Researcher: The target is the head-to-tail adaptor from Cheoctovirus, or possibly one domain of it: MSDVVERAKADMELWGRTPCVEIEVLTGMTAAEDAYRRAPETVAELVAEVERLRAEKLGLEISESNLLVELRNEVERLRPRVIETVEQLDALPEGSIVEAVIGVPEVKWDGCWYAMTADAFEPDLPAHVLYIPEVGK

The starting design is a 76-residue minibinder: SAAQAALLLRLVELFTEGMREGHEFNARLVAVDDNGGLSDEEKERRKNRIRAEMRVYADDWSRQVREAAAALMALQ

Where do they meet?

Modeller: Two binder helices lie against the target's strands and loops. Helix 1 meets target Ile97, Tyr131 and the stretch from Pro105 to Val107, while helix 2 covers Pro105, Met116, Leu130 and Tyr131 and forms a salt bridge with Glu99. Throughout, residues numbered up to 76 are the binder's and higher ones are the target's. All structures and binding outcomes here are computed, and none has been measured.

Researcher: Binder Phe15, in helix 1, rests on target Ile97, Pro105, Glu106 and Val107. What does F15M do?

Modeller: It is predicted to weaken binding greatly. The model finds no reliable placement for the mutant, so there are no new contacts to describe. Methionine is hydrophobic too, but a flexible chain probably cannot cover this patch as a flat ring does.

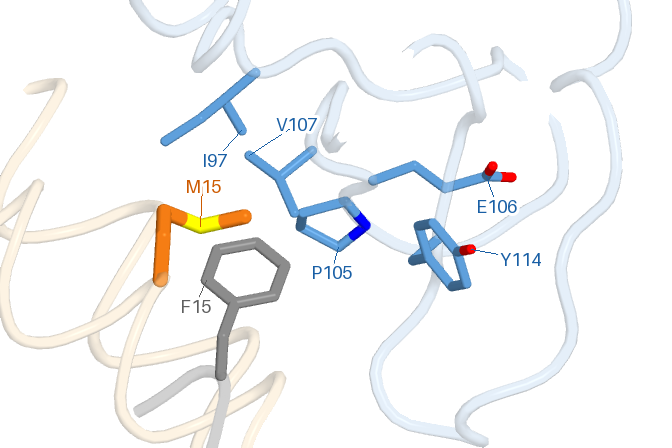
F15M beside target Ile97, Pro105, Glu106, Val107 and Tyr114, with the old side chain gray, the new one orange and target residues blue. Only one of the repeated predictions is pictured each time, with dashes for its possible hydrogen bonds; some don't hold up in repeat predictions, and the text doesn't count them.

Researcher: Take F15H, W61I and R66F together. Besides Phe15, that changes two helix 2 residues: Trp61, which lies on target Pro105 and Met116, and Arg66, which touches Leu130 and pairs with Glu99.

Modeller: This mutant is far less likely to bind, by the model, and its position is uncertain. It makes one ring more polar, removes another and gives up a salt bridge. Any of these could be responsible.

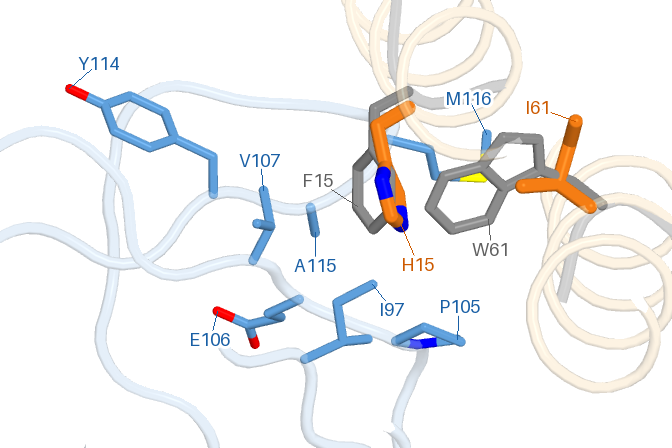
F15H and W61I, overlaid on the earlier design's pose, near target Ile97, Pro105, Val107 and Met116.

Researcher: Ala58 in helix 2 sits against target Met116. What about A58F?

Modeller: That is expected to hurt, and no dependable pose emerges. A rigid ring may be hard to accommodate so close to the target loop, though that is only an inference. The starting design remains the incumbent, our best so far.

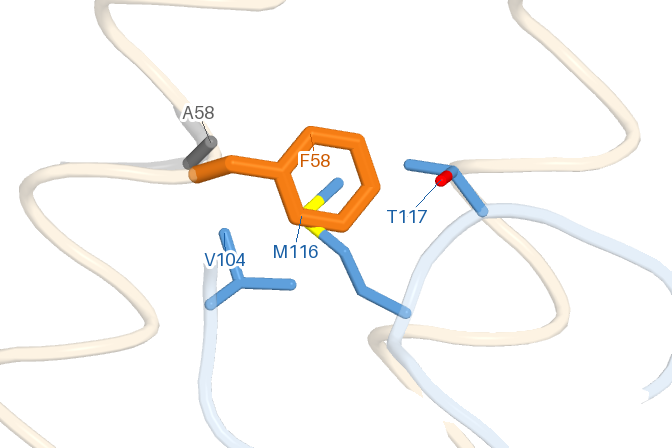
A58F, overlaid on the earlier design's pose, with target Val104, Met116 and Thr117.

Researcher: How about F15Y, Y57R and A70Y? Phe15 has its usual patch, and in helix 2 Tyr57 leans on target Met116 while Ala70 grazes Leu130.

Modeller: The modelled interface deteriorates sharply, leaving no trustworthy arrangement to inspect. A hydroxyl at 15 could be awkward on a largely nonpolar surface, but the new charge at 57 and the added bulk at 70 are also suspects.

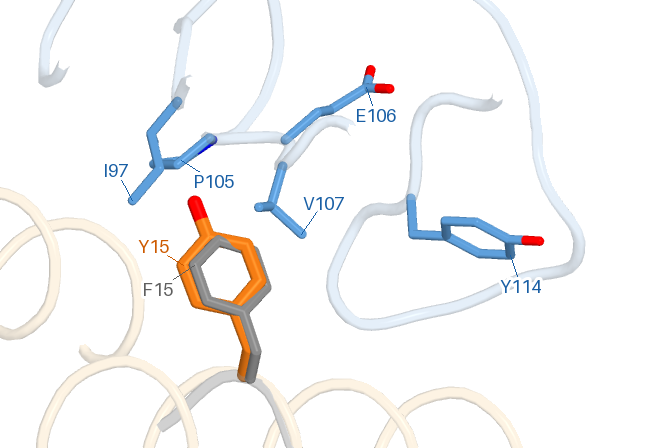
F15Y, overlaid on the earlier design's pose, with target Ile97, Pro105, Glu106, Val107 and Tyr114.

Researcher: Leu8 in helix 1 contacts target Tyr131. What happens with L8K?

Modeller: It is predicted to strengthen binding, and this mutant becomes the incumbent. Lys8 only brushes target Tyr131 and Lys137, so the contacts don't explain the gain. Perhaps a position at the edge of the interface suits a side chain that is comfortable in water.

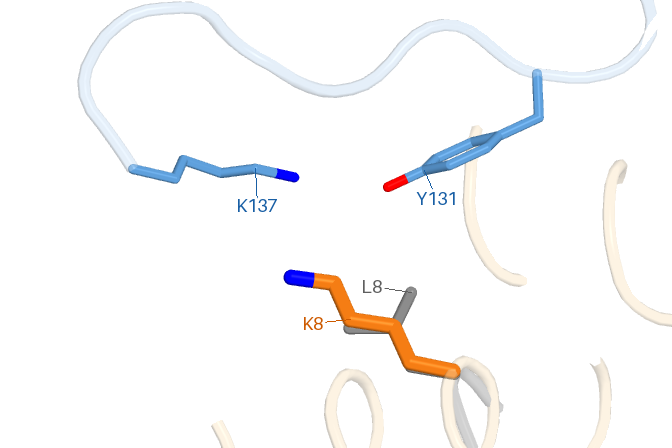
L8K with target Tyr131 and Lys137.

Researcher: With Lys8 in place, what does Y57R do alone, given that Tyr57 lies against target Met116?

Modeller: The mutant is predicted to bind worse, so Tyr57 stays. Arg57 still touches Met116, but the contacts around it shift. Binder Glu21 and Phe25 reach Met116 and His23 reaches Ala118, while Ala58 loses Met116 and Trp61 loses Val104. The gains along helix 1 apparently don't repay the losses along helix 2.

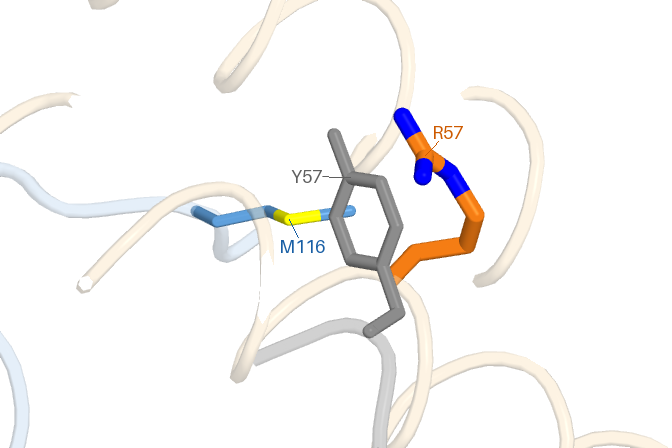
Y57R with target Met116.

Researcher: Consider V12R, N26D and A58Q. Val12 and Asn26, both in helix 1, have no lasting contact with the target, and Ala58 touches Met116.

Modeller: The modelled interface improves, and all three replacements enter the incumbent. Gln58 lies against target Val104 as well as Met116, Arg12 skims Trp109, and Asp26 makes no consistent contact. Binder Phe15 also gains Trp109, while Trp61 loses Val104. Glutamine may offer reach without phenylalanine's rigid bulk, but the credit belongs to the set.

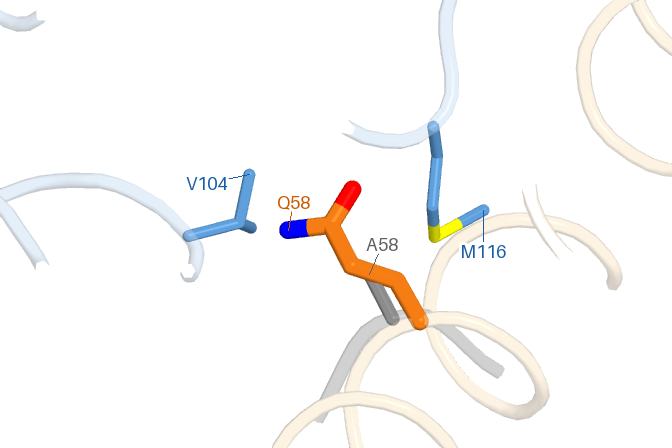
A58Q with target Val104 and Met116.

Researcher: Tyr57 still rests on target Met116 in this incumbent. How does Y57R fare here?

Modeller: Here it is expected to help, and it is carried forward. Arg57 makes only glancing contact with Met116. Binder Glu21 now lies on that methionine, His23 hydrogen-bonds to the backbone of target Ala118, and Asp26 settles against Ala118.

The same replacement has thus gone both ways. One reading is that removing the tyrosine lets helix 1 approach this loop, which pays off only if Gln58 keeps helix 2 in contact. Arg12 and Asp26 are also new since the earlier attempt, so that remains an inference.

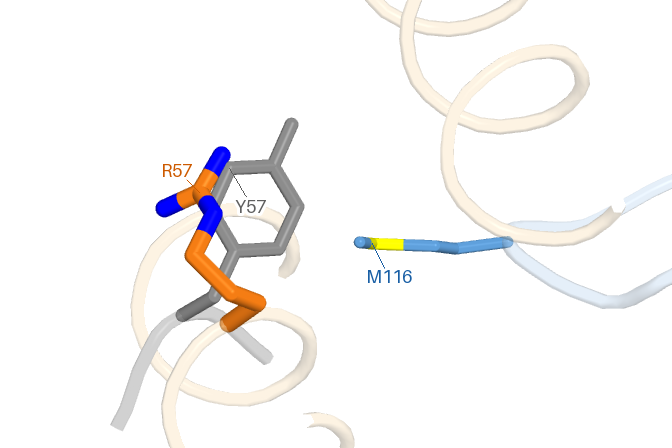
Y57R with target Met116.

Researcher: Phe15 now touches target Ile97, Pro105, Glu106, Val107, Trp109 and Tyr114. What does F15W give?

Modeller: A mutant predicted to bind much worse. Trp15 keeps most of those neighbours and adds a hydrogen bond to the backbone of Tyr114, but it loses Trp109. Binder Met19 loses Trp109 too, and His23's hydrogen bond and Asp26's contact with Ala118 disappear. The larger ring probably shifts helix 1, costing more than the new bond returns.

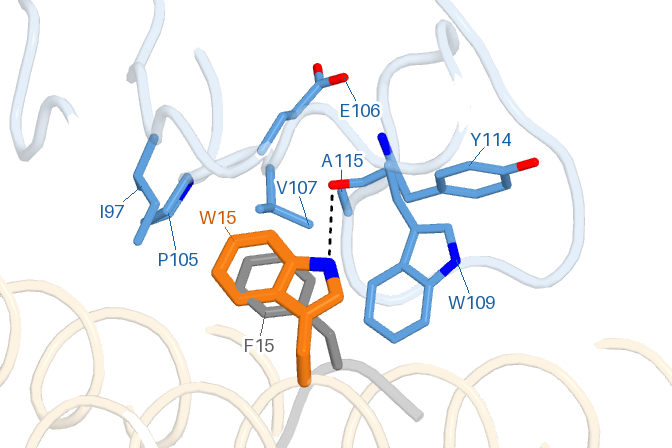
F15W among target Ile97, Pro105, Glu106, Val107, Trp109, Tyr114 and Ala115.

Researcher: Glu21 in helix 1 sits on target Met116. And E21Q?

Modeller: Predicted binding is essentially unchanged, and the incumbent keeps Glu21. Gln21 touches Met116 just as the glutamate does, which suggests that the contact depends on side-chain shape more than charge.

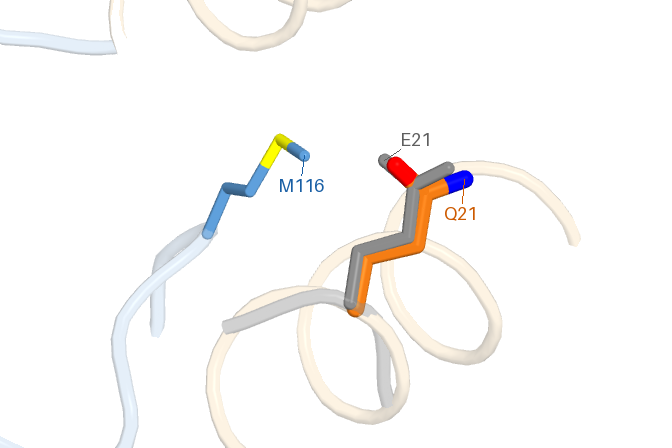
E21Q with target Met116.

Researcher: Suppose we combine F15Y, G22D and Q76D. Phe15 occupies its patch, Gly22 in helix 1 lightly touches target Met116, Thr117 and Ala118, and Gln76, on the binder's tail, rests against Glu134.

Modeller: That is expected to hurt badly. Tyr15 hydrogen-bonds to the backbone of Pro105 and touches Glu106, Val107 and Ala115, but leaves Ile97, Trp109 and Tyr114. Asp22 meets Thr117, and Asp76 puts a negative charge near Glu134. Binder Met19 loses Trp109, Glu21 loses Met116, and His23 loses its bond to Ala118. A displaced ring, crowding at 22 and charge repulsion are all plausible causes, and this mutant cannot separate them.

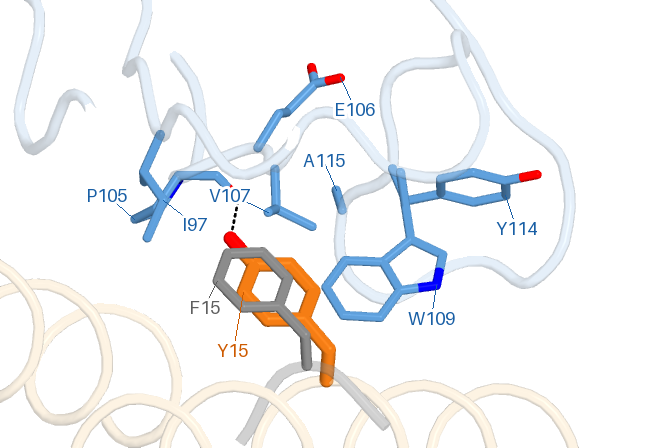
F15Y among target Ile97, Pro105, Glu106, Val107, Trp109, Tyr114 and Ala115.

Researcher: Asn48 in helix 2 has no regular partner on the target. What about N48D?

Modeller: The modelled interface is about the same, so it isn't adopted. Asp48 also stays clear of the target, presumably leaving its charge little to act on.

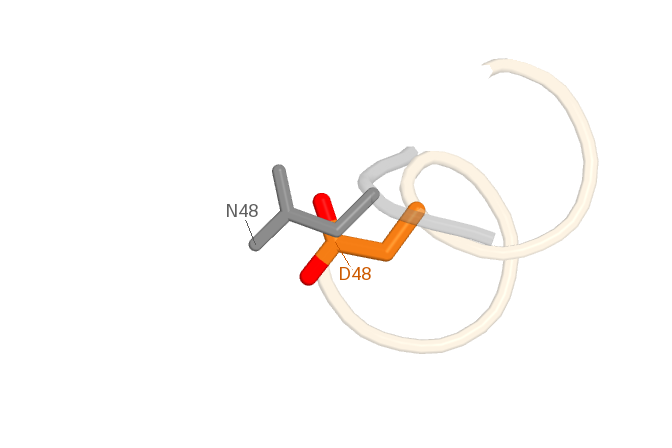
N48D, with no target residue near enough to be drawn.

Researcher: Met19 in helix 1 lies against target Trp109 and Tyr114. How does M19Y do?

Modeller: It is predicted to weaken binding, and Met19 is retained. Tyr19 keeps Tyr114 but loses Trp109, although binder Phe25 picks up Met116. Methionine can probably bend to meet both aromatic rings in a way that the stiffer tyrosine cannot.

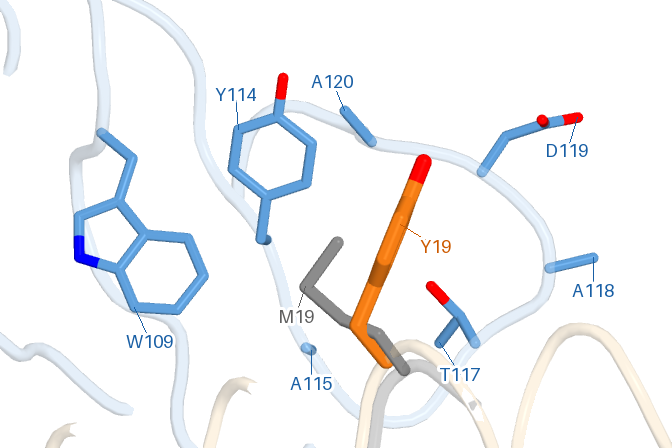
M19Y with target Trp109, Tyr114 and nearby loop residues, including Ala115 and Ala118.

Researcher: Glu24 in helix 1 makes no sustained contact with the target. What follows from E24R?

Modeller: The mutant is about as likely to bind, by the model, and the incumbent stands. Arg24 finds no stable partner either, which is probably why reversing the charge matters so little.

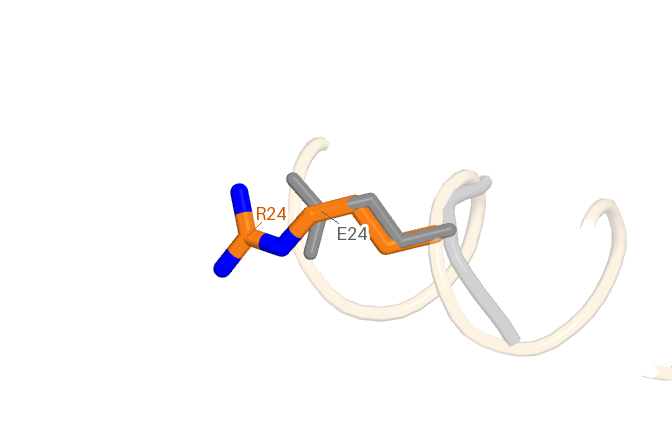
E24R, with no target residue within drawing range.

Researcher: Ala5, near the start of helix 1, has no persistent target contact. And A5E?

Modeller: It is expected neither to help nor to hurt, so Ala5 stays. Glu5 remains off the interface. A hydrogen bond appears between the backbone of binder Met73 and target Arg77, without any evident benefit.

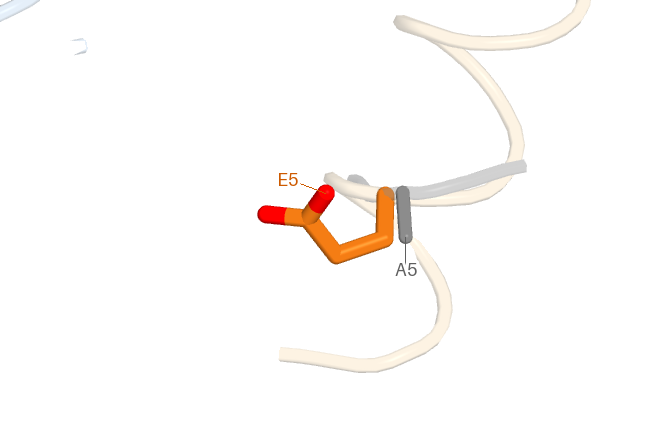
A5E, with no target residue close enough to show.

Researcher: What about L11V, F15K and Q58R? Leu11 in helix 1 touches target Ile97, and Phe15 spans its patch. Gln58 lies on Val104 and Met116, and in this incumbent it also hydrogen-bonds to the Met116 backbone.

Modeller: The modelled interface deteriorates. Val11 touches Ile97 and Val107, but Lys15 keeps only Trp109 and Tyr114, and Arg58 only Val104. Binder Phe25 and Arg57 gain Met116 and Arg66 gains Pro105, while Met19 loses Trp109, Asp26 loses Ala118 and Trp61 loses Pro105. Giving up the ring at 15 and the backbone bond at 58 could both contribute, though neither is isolated here.

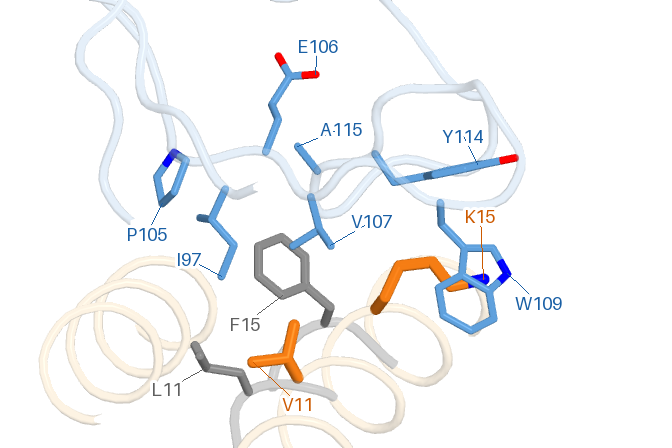
F15K and L11V with target Ile97, Pro105, Glu106, Val107, Trp109, Tyr114 and Ala115.

Researcher: Which design comes out best overall?

Modeller: The incumbent carrying L8K, V12R, N26D, Y57R and A58Q. It is predicted to bind far better than the start, and its interface is modelled with confidence. Its sequence is: SAAQAALKLRLRELFTEGMREGHEFDARLVAVDDNGGLSDEEKERRKNRIRAEMRVRQDDWSRQVREAAAALMALQ

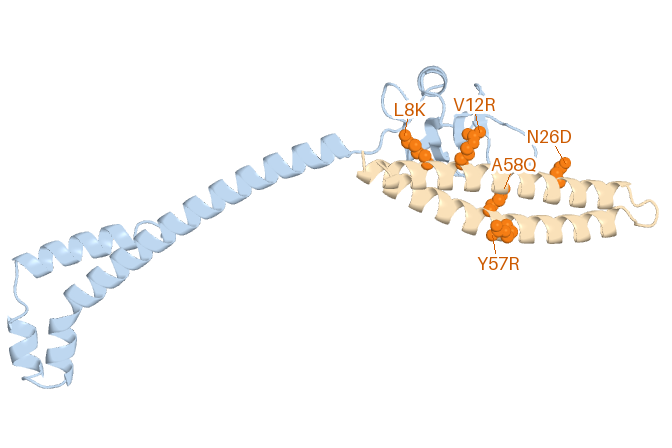
The final complex, with the target pale blue, the binder pale orange and the side chains that differ from the start as orange spheres.

Researcher: So what does this target want from a binder?

Modeller: The predictions favor phenylalanine at binder position 15, covering target Ile97, Pro105 to Val107, Trp109 and Tyr114. Every mutant that changes it fares worse, including the single replacements by methionine and tryptophan. Beside it, they favor flexible Met19 over tyrosine.

At the target's Met116 loop, the favored arrangement has Gln58 and His23 hydrogen-bonding to the backbone, with Glu21 and Asp26 alongside, and glutamine serves about equally at 21. Arginine is preferred at 57 only in the background containing Arg12, Asp26 and Gln58. At the edge, lysine is preferred to leucine at 8.

The rest of the modelled interface is largely hydrophobic, with binder Leu11 on Ile97, Trp61, Ser62 and Val65 on Pro105, Ala69 on Leu130, and Leu72 and Met73 on Tyr131. Arg66 adds the salt bridge to Glu99. None of these is tested alone.

The predictions argue against phenylalanine at 58 and, less certainly, against aspartate at 22 or next to target Glu134. They show little to gain from changing charges away from the interface, and no reason to trade broad packing for a new hydrogen bond.